# A nanobody against a YjbQ family protein

The target was a YjbQ family protein from an unclassified Candidatus Omnitrophota bacterium. Every structure and effect described here came from a computational assessment of the interface, not from measurement.

Target sequence: MEFQKITQEIKKINFNSLRTDCDNFFEAVIVKEELNKLTDKLKQFFGAPAFPSKNRLSYSAQELVNGFGGLGPGQSLYLSGEQDALIFAMLWPWKDGVRTTVKIIQK

Starting nanobody, numbered sequentially along its chain: QWQLVESGGGLVQAGGSLRLSCTASGFTISSYQMGWYRQTAGNEREWVAFIWGSGLTGYADSVKGRFTISRDNAKNTVYLQMNSLKPEDTAVYYCAADLHYSDGRSWGQGTPVTVSS

A model of the two together, with the target as the first chain:
């Protein structure tokens, strides 16, 4: 799975704003009405979310996420790839209940 | 509360260098994504560089190879080393902390940079 392939497909979604788009990091804000389109695409690329999940994150995944701000209630994490080419997506809902920030990162 | 104070801007000739500093108070920079943005009159703020708590960095294509973001956690300060400056780099430079992704970013007041030909 390639980072550029994922972000090229994700950019077809109507984002509220595109914040950052570079070769190892993508960040955008999406409104609630479009969020299902994003999560459907993420599931296609990453599979089921790694968080929230009934399974605990592996120690290595937890350490990775800690270096990128950690996870908390209401947040979601998608993981894919091998150790040296790991790609992950994090979703942070805003307090307004309308917007969500997505970040897609290649380690 | 949370504050960011930029410094180090000024007038410099093309080909020159500047180092911008951004000192944070009220929070620990190593726990957050920190970034530099720049803005010219009448335009939106343009992303320049970021640094994560992990140490991962990223750069806009227009500055890649010329600018370097770094940090000093003991001083709670993020730096932007700007080399090989061009007149197109003229802007007000803003430091940003990604505070509570759901509420947007915290911004400093900005530090102006002018690159003369």
């Amino acid at each position: 799975m390639e980072f550029q392939k994922i972000t090229q497909e994700i950019k077809k979604i109507n984002f509220n704003s595109l914040r950052t788009d570079c070769d190892n990091f993508f960040e955008a804000v999406i409104v609630k009405e479009e969020l299902n389109k994003l999560t459907d695409k993420l599931k296609q690329f990453f599979g089921a979310p790694a968080f929230p999940s009934k399974n605990r994150l592996s120690y290595s995944a937890q350490e990775l996420v800690n270096g990128f701000g950690g996870l908390g209630p209401g947040q979601s994490l998608y993981l894919s790839g091998e150790q040296d080419a790991l790609i992950f997506a994090m979703l942070w809902p805003w307090k307004d209940g309308v917007r969500t920030t997505v970040k897609i990162i290649q380690k | 509360q949370w504050q960011l104070v930029e410094s180090g801007g000024g007038l410099v000739q093309a080909g020159g260098s500047l180092r911008l500093s951004c000192t944070a108070s009220g929070f620990t920079i190593s726990s957050y994504q920190m970034g530099w943005y720049r803005q010219t009159a009448g335009n939106e703020r343009e992303w320049v560089a970021f640094i994560w708590g992990s140490g991962l960095t990223g750069y806009a294509d227009s500055v890649k190879g010329r600018f370097t973001i770094s940090r000093d956690n003991a001083k709670n300060t993020v730096y932007l080393q700007m080399n090989s400056l061009k007149p197109e780099d003229t802007a007000v430079y803003y430091c940003a902390a990604d505070l509570h992704y759901s509420d947007g970013r915290s911004w400093g007041q900005g530090t102006p940079v002018t690159v003369s030909s």

The nanobody sat across the target's strands and a helix. Binder W47, F50 and W52 covered target T20, C22, F25, F68 and I105, while CDR2 made a backbone hydrogen bond with target G67. Binder Q33 and D98 held target K103, and binder R105 paired with target E27.

## 1. Q33->K, F50->L, D103->Y

Binder Q33 had hydrogen-bonded to target K103, F50 had rested on target F25, and D103 on target K95. The variant was expected to be a much weaker binder than the start. It could not be placed reliably. Lysine facing lysine may have been repulsive, although the replacements were not separated.

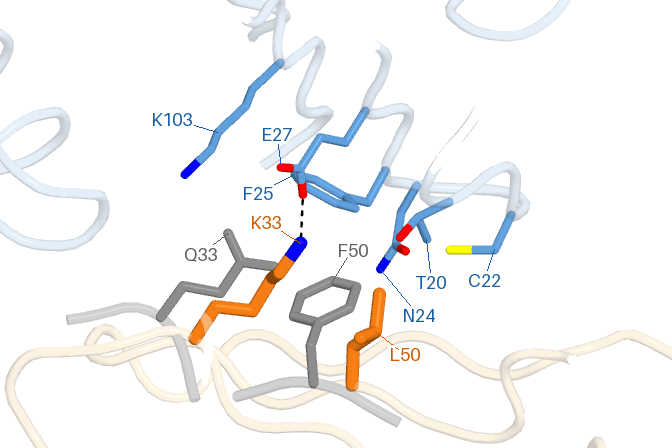
Q33->K and F50->L near target F25, E27 and K103, with old side chains gray, new ones orange and target residues blue. Each close-up shows one of several predicted models, with close polar atoms joined by dashes; a bond that most other predictions lack is treated as absent in the text.

## 2. S31->L, Y101->F, D103->L

Binder S31 had grazed target G69, Y101 had brushed target W92 and W94, and D103 had met target K95. A weaker binder was predicted. Its position was uncertain, leaving the cause open, though each replacement removed a polar group.

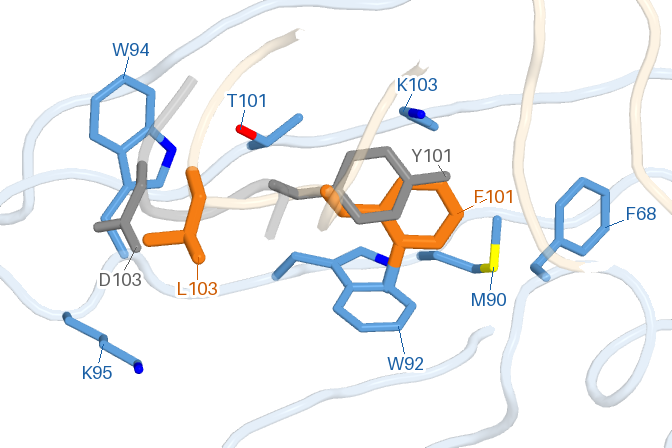
Y101->F and D103->L near target W92, W94 and K95.

## 3. G53->A, L56->I, G104->S

Binder L56 had leaned on target F68, while the glycines had skimmed target G67 and R19, respectively. This variant was also expected to bind more weakly. No dependable arrangement emerged to show which of these modest changes mattered.

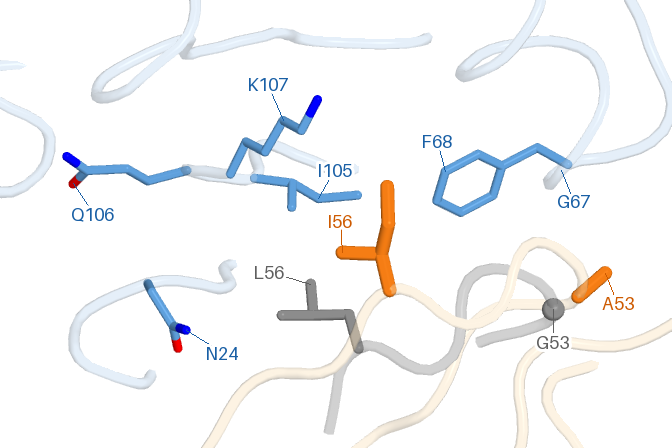
L56->I and G53->A near target G67 and F68.

## 4. S54->R, Y101->S, S102->G

Binder S54 had lain against target G67 and F68, with a backbone hydrogen bond to the former. Binder Y101 and S102 had only grazed target W94. Expected to be a stronger binder, the variant became the current lead.

The G102 backbone bonded to target W94 and T101, and binder W52 gained target M90 and W92, although R54 kept little contact and R105 lost its salt bridge. A less bulky CDR3 may have allowed closer seating.

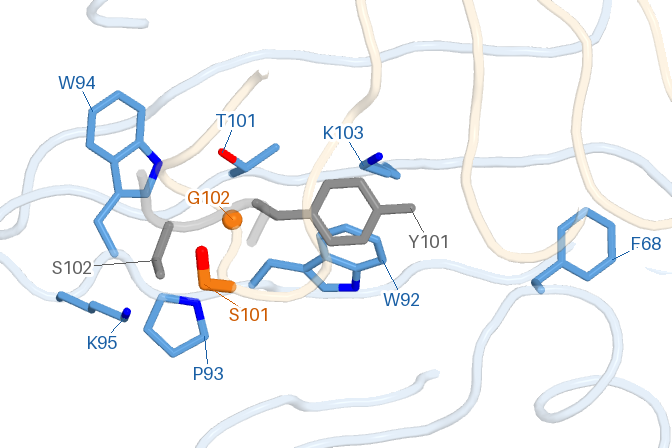
Y101->S and S102->G near target W92, W94 and T101.

## 5. R54->G, G58->T, G104->S

Binder R54 had lightly met target G67, and G58 target C22 and N24; G104 had lacked a steady partner. The prediction was for a weaker binder than the current lead. The nanobody shifted, bringing T58 near target I105 and taking binder Q33 and W52 off target F25. The new contacts perhaps failed to offset those losses.

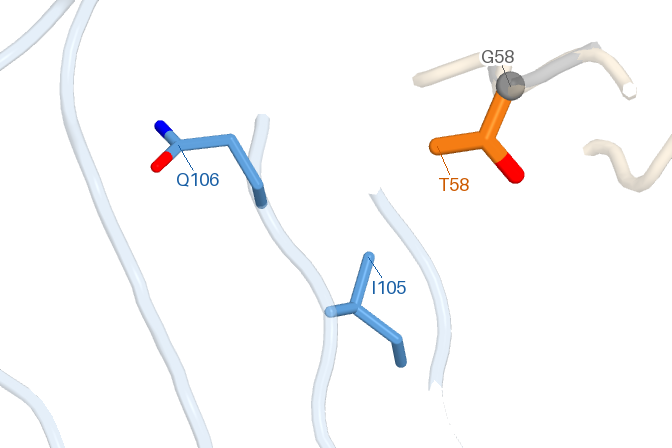
G58->T near target I105 and Q106, with the old binder laid onto the new pose.

## 6. G53->L, Y59->V, R105->T

Binder G53 had brushed target G67 and F68, Y59 had grazed target C22, and R105 had sat near the like-charged target R19. Much weaker binding was expected. The complex was too uncertain to interpret, but any relief of repulsion evidently did not compensate.

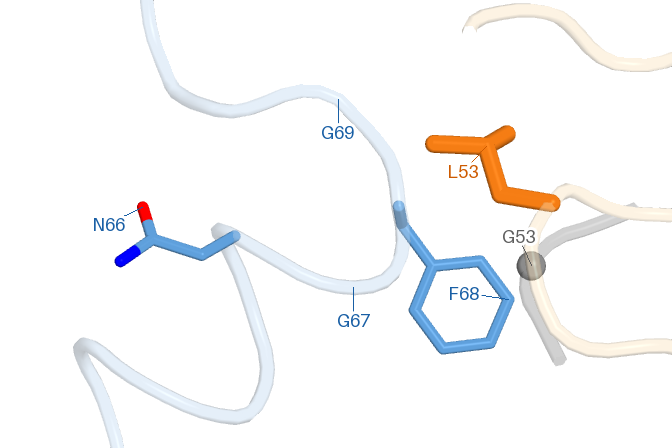
G53->L near target G67 and F68, with the variant laid onto the earlier pose.

## 7. L56->D

Binder L56 had rested against target F68. With aspartate there, the nanobody was expected to be a weaker binder. D56 formed a salt bridge with target K107, but binder W52 lost target M90, W92 and K103. An ion pair was apparently a poor exchange for nonpolar packing.

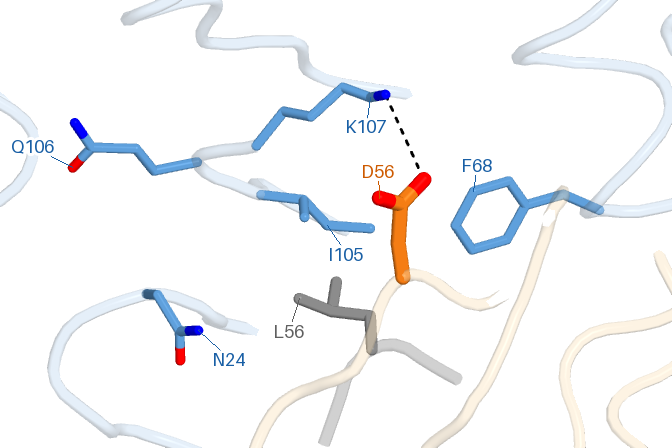
L56->D near target F68 and K107.

## 8. Q33->R, S101->Y, G102->S

Binder Q33 had touched target F25 and hydrogen-bonded to target E27 and K103. Binder S101 had skimmed target W92 to W94, and G102 had bonded to target W94 and T101. This combination gave a much weaker predicted binder, with no trustworthy placement. Positive charge beside target K103 was again a suspect, but two replacements from variant 4 were also undone.

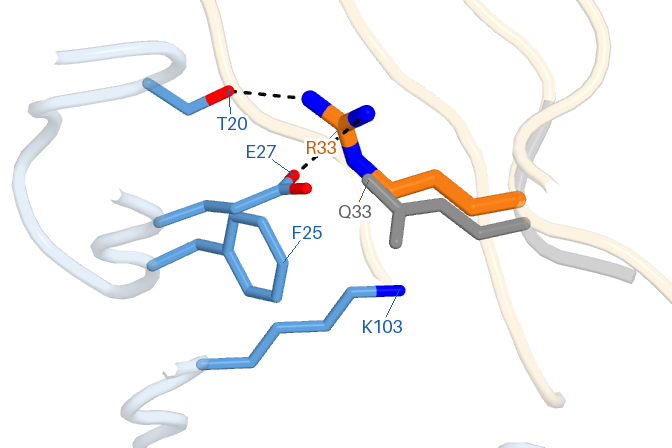
Q33->R near target F25, E27 and K103.

## 9. Q33->Y

Here the glutamine bridging target E27 and K103 was replaced alone. The variant was expected to be a weaker binder. Tyrosine kept contact with target F25 but made neither hydrogen bond, while binder R105 regained its salt bridge to target E27. An amide, able both to donate and to accept, probably suited this charged pair better.

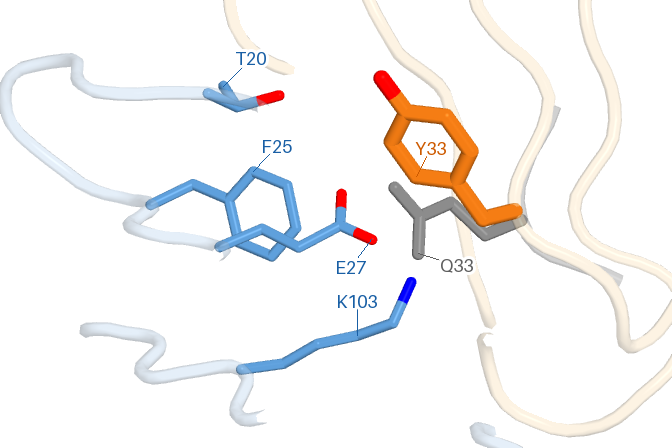
Q33->Y near target F25, E27 and K103.

## 10. G58->T, G102->S, G104->S

Binder G58 had grazed target C22 and N24, G102 had bonded to target W94 and T101, and G104 had made no lasting contact. A stronger binder was predicted, and this became the current lead.

The nanobody shifted: T58 settled on target I105, the S102 backbone bonded to target R19, and the R54 backbone to target G67. Variant 5 had shared two of these replacements, so their value seemed to depend on binder positions 54 and 102.

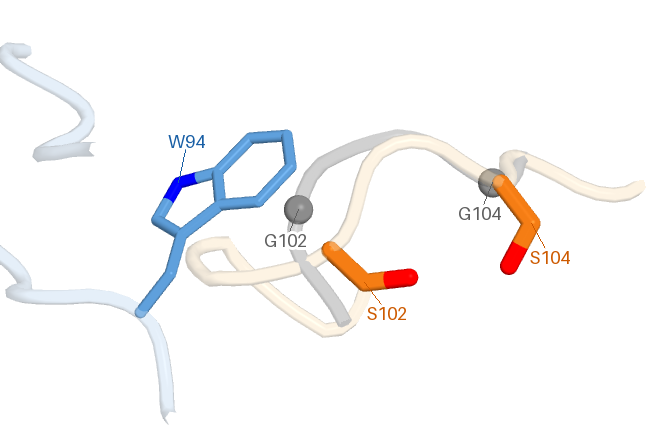
G102->S and G104->S near target W94, with the old binder laid onto the new pose.

## 11. G53->D, T57->R, R105->K

Binder G53 had brushed target G67 and F68, T57 had just reached target K107, and R105 had paired with target E27. The variant was expected to be a stronger binder and took over as the current lead.

D53 lay against target F68, and binder W52 gained contact with target K103. Binder K105 kept the salt bridge, while R57 found no steady partner. Added packing may have helped, though no single replacement could be credited.

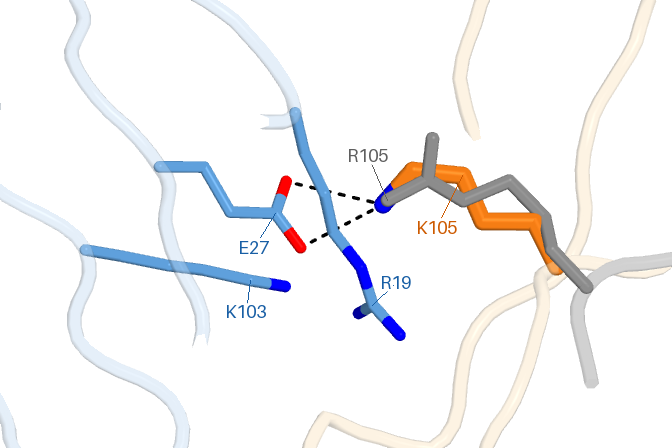
R105->K near target R19, E27 and K103.

## 12. G55->S

Binder G55 had joined target G67 through a hydrogen bond between their backbones. This one replacement was expected to make a much weaker binder. Serine held no persistent contact. Glycine readily adopts backbone angles that strain other residues, and this turn probably needed that freedom.

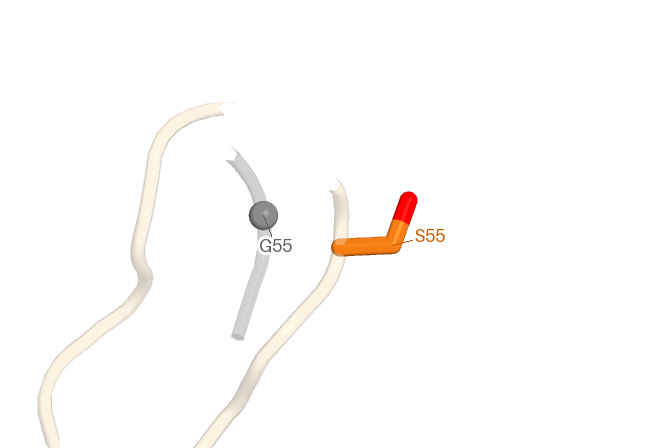
G55->S, with the old binder laid onto the new pose.

## 13. D53->G, R57->T, H100->D

Binder D53 had touched target F68, and R57 had been free. Binder H100 had rested on target W92 and hydrogen-bonded to target T101 and K103. Predicted binding was far weaker. G53 and T57 made only glancing contacts, and D100 kept none of histidine's. That loss was a plausible cause, although the two reversions may have contributed.

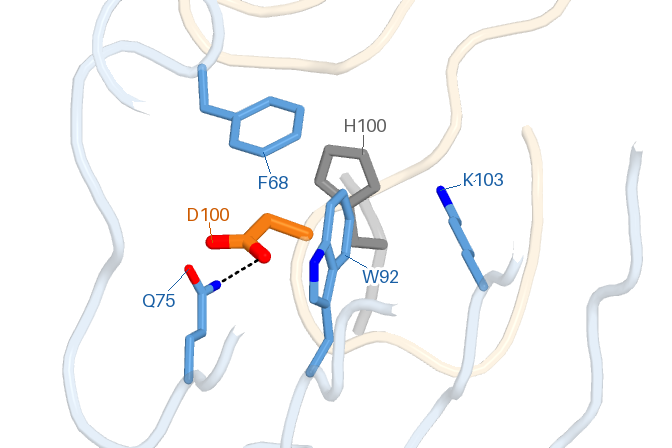
H100->D near target W92 and K103.

## 14. F50->I, S101->I, S102->D

Binder F50 had covered target F25, S101 had met target W94, and the S102 backbone had bonded to target R19. The result was expected to be a much weaker binder. No reliable complex was obtained, so lost aromatic packing at target F25 remained only one possible explanation.

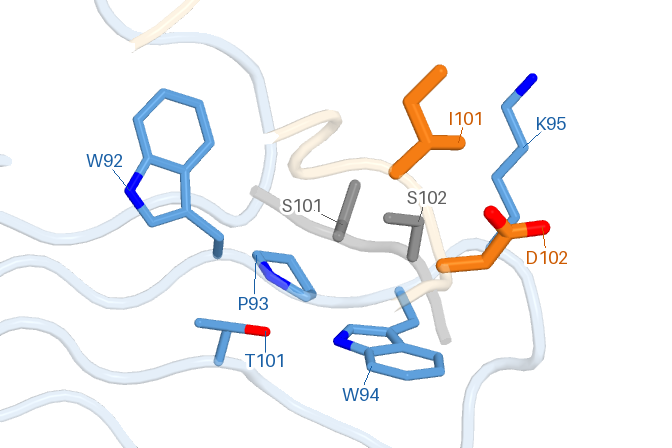
S101->I and S102->D near target W92, W94 and T101.

## 15. Y59->N, H100->I, S101->Y

The binder's Y59 backbone had bonded to target N24, H100 had engaged target W92, T101 and K103, and S101 had touched target W94. A weaker binder was expected.

N59 retained the backbone bond, and I100 and Y101 both lay against target W92. However, histidine's bond to target K103 disappeared and binder D103 left target W94, losses that may have outweighed the added packing.

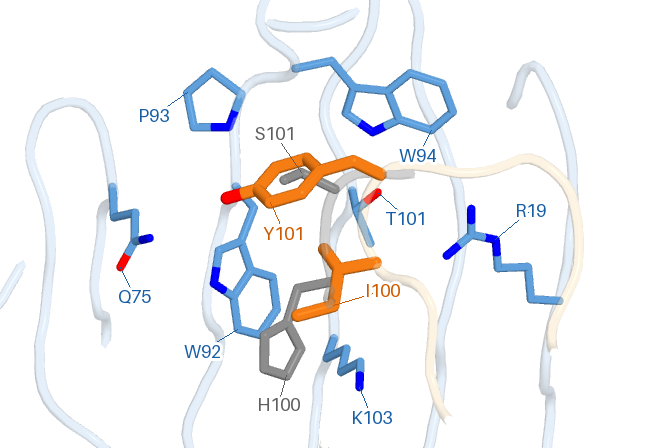
H100->I and S101->Y near target W92, W94 and K103.

## 16. G55->F, L56->F, D103->S

Binder G55 and L56 had both bonded to the target G67 backbone, with the leucine against target L64 and F68. Binder D103 had engaged target R19 and W94 and paired with target R99. The variant was predicted to bind much more weakly and could not be positioned with confidence. Given variant 12, losing G55 might alone have sufficed.

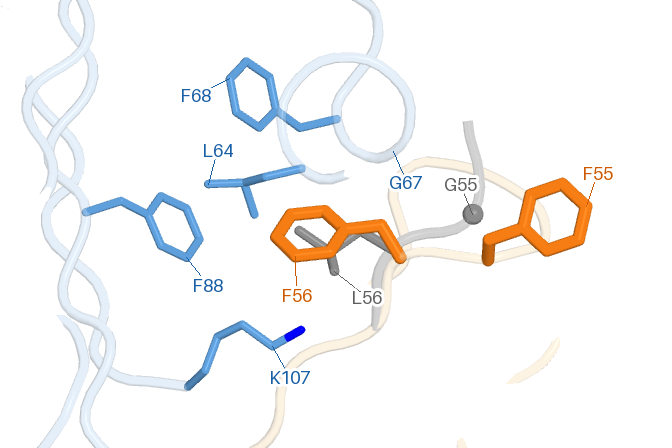
L56->F and G55->F near target L64, G67 and F68, with the variant laid onto the earlier pose.

## 17. F50->W, D53->E, T58->I

These binder residues had rested on target F25, F68 and I105, respectively. Enlarging all three was expected to give a much weaker binder. W50 met target K103 instead, E53 made only light contact, and I58 reached target F25 and I105. Binder W52 lost target W92, and binder D61 lost its bonds to target N24, suggesting that extra bulk disturbed the wider fit.

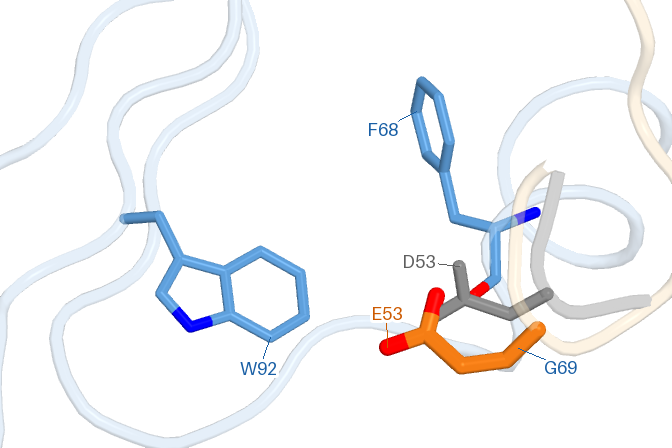
D53->E near target F68, G69 and W92.

## 18. R54->G

Binder R54 had lain against target G67 and G69, sharing a backbone hydrogen bond with the former. The variant was expected to be a stronger binder and became the current lead.

Glycine kept that bond, although binder D53 left target F68 and L56 left target L64. The contacts did not explain the gain; a more relaxed turn was one possibility. The same replacement had accompanied a decline in variant 5, in a different background.

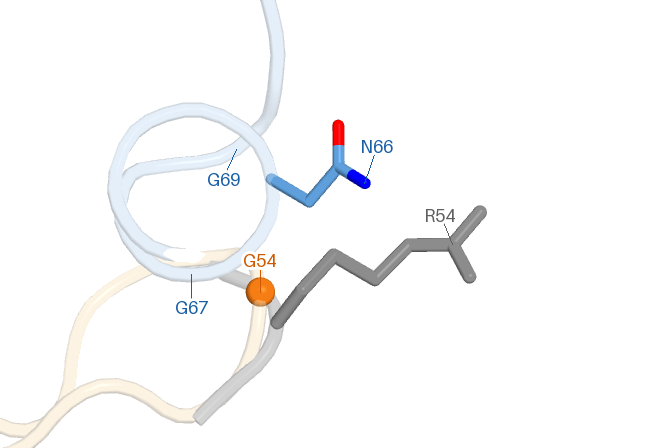
R54->G near target N66, G67 and G69.

## What the predictions favored

Variant 18 was the best overall and was expected to be a much stronger binder than the start. It carried G53->D, S54->G, T57->R, G58->T, Y101->S, G104->S and R105->K.

Final sequence: QWQLVESGGGLVQAGGSLRLSCTASGFTISSYQMGWYRQTAGNEREWVAFIWDGGLRTYADSVKGRFTISRDNAKNTVYLQMNSLKPEDTAVYYCAADLHSSDSKSWGQGTPVTVSS

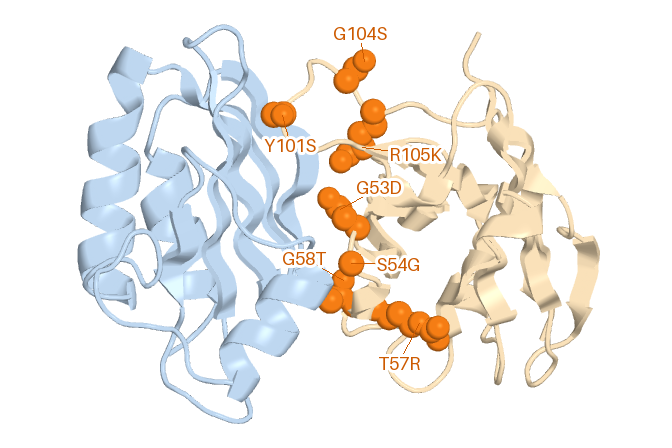
The final complex, with the target pale blue, the binder pale orange and side chains that differ from the start as orange spheres.

The predictions favored aromatic side chains at binder positions 47, 50 and 52 over the target's nonpolar surface of F25, F68, M90, W92 and I105, supported by binder L56 and T58. Glycines at binder 54 and 55 suited the turn that bonded to the target G67 backbone.

Target K103 was best served by a polar group of binder residues: an amide at 33, a carboxylate at 98 and histidine at 100. Nearby, the favored design placed a small serine at 101 against target W94, an acid at 103 against target R99, and a base at 105 against target E27.

The clearest changes to avoid, each tested alone, were serine at binder 55, aspartate at 56 and tyrosine at 33. Positive charge at 33 and replacement of binder F50, H100 or D103 were also disfavored, but only in combination with other changes.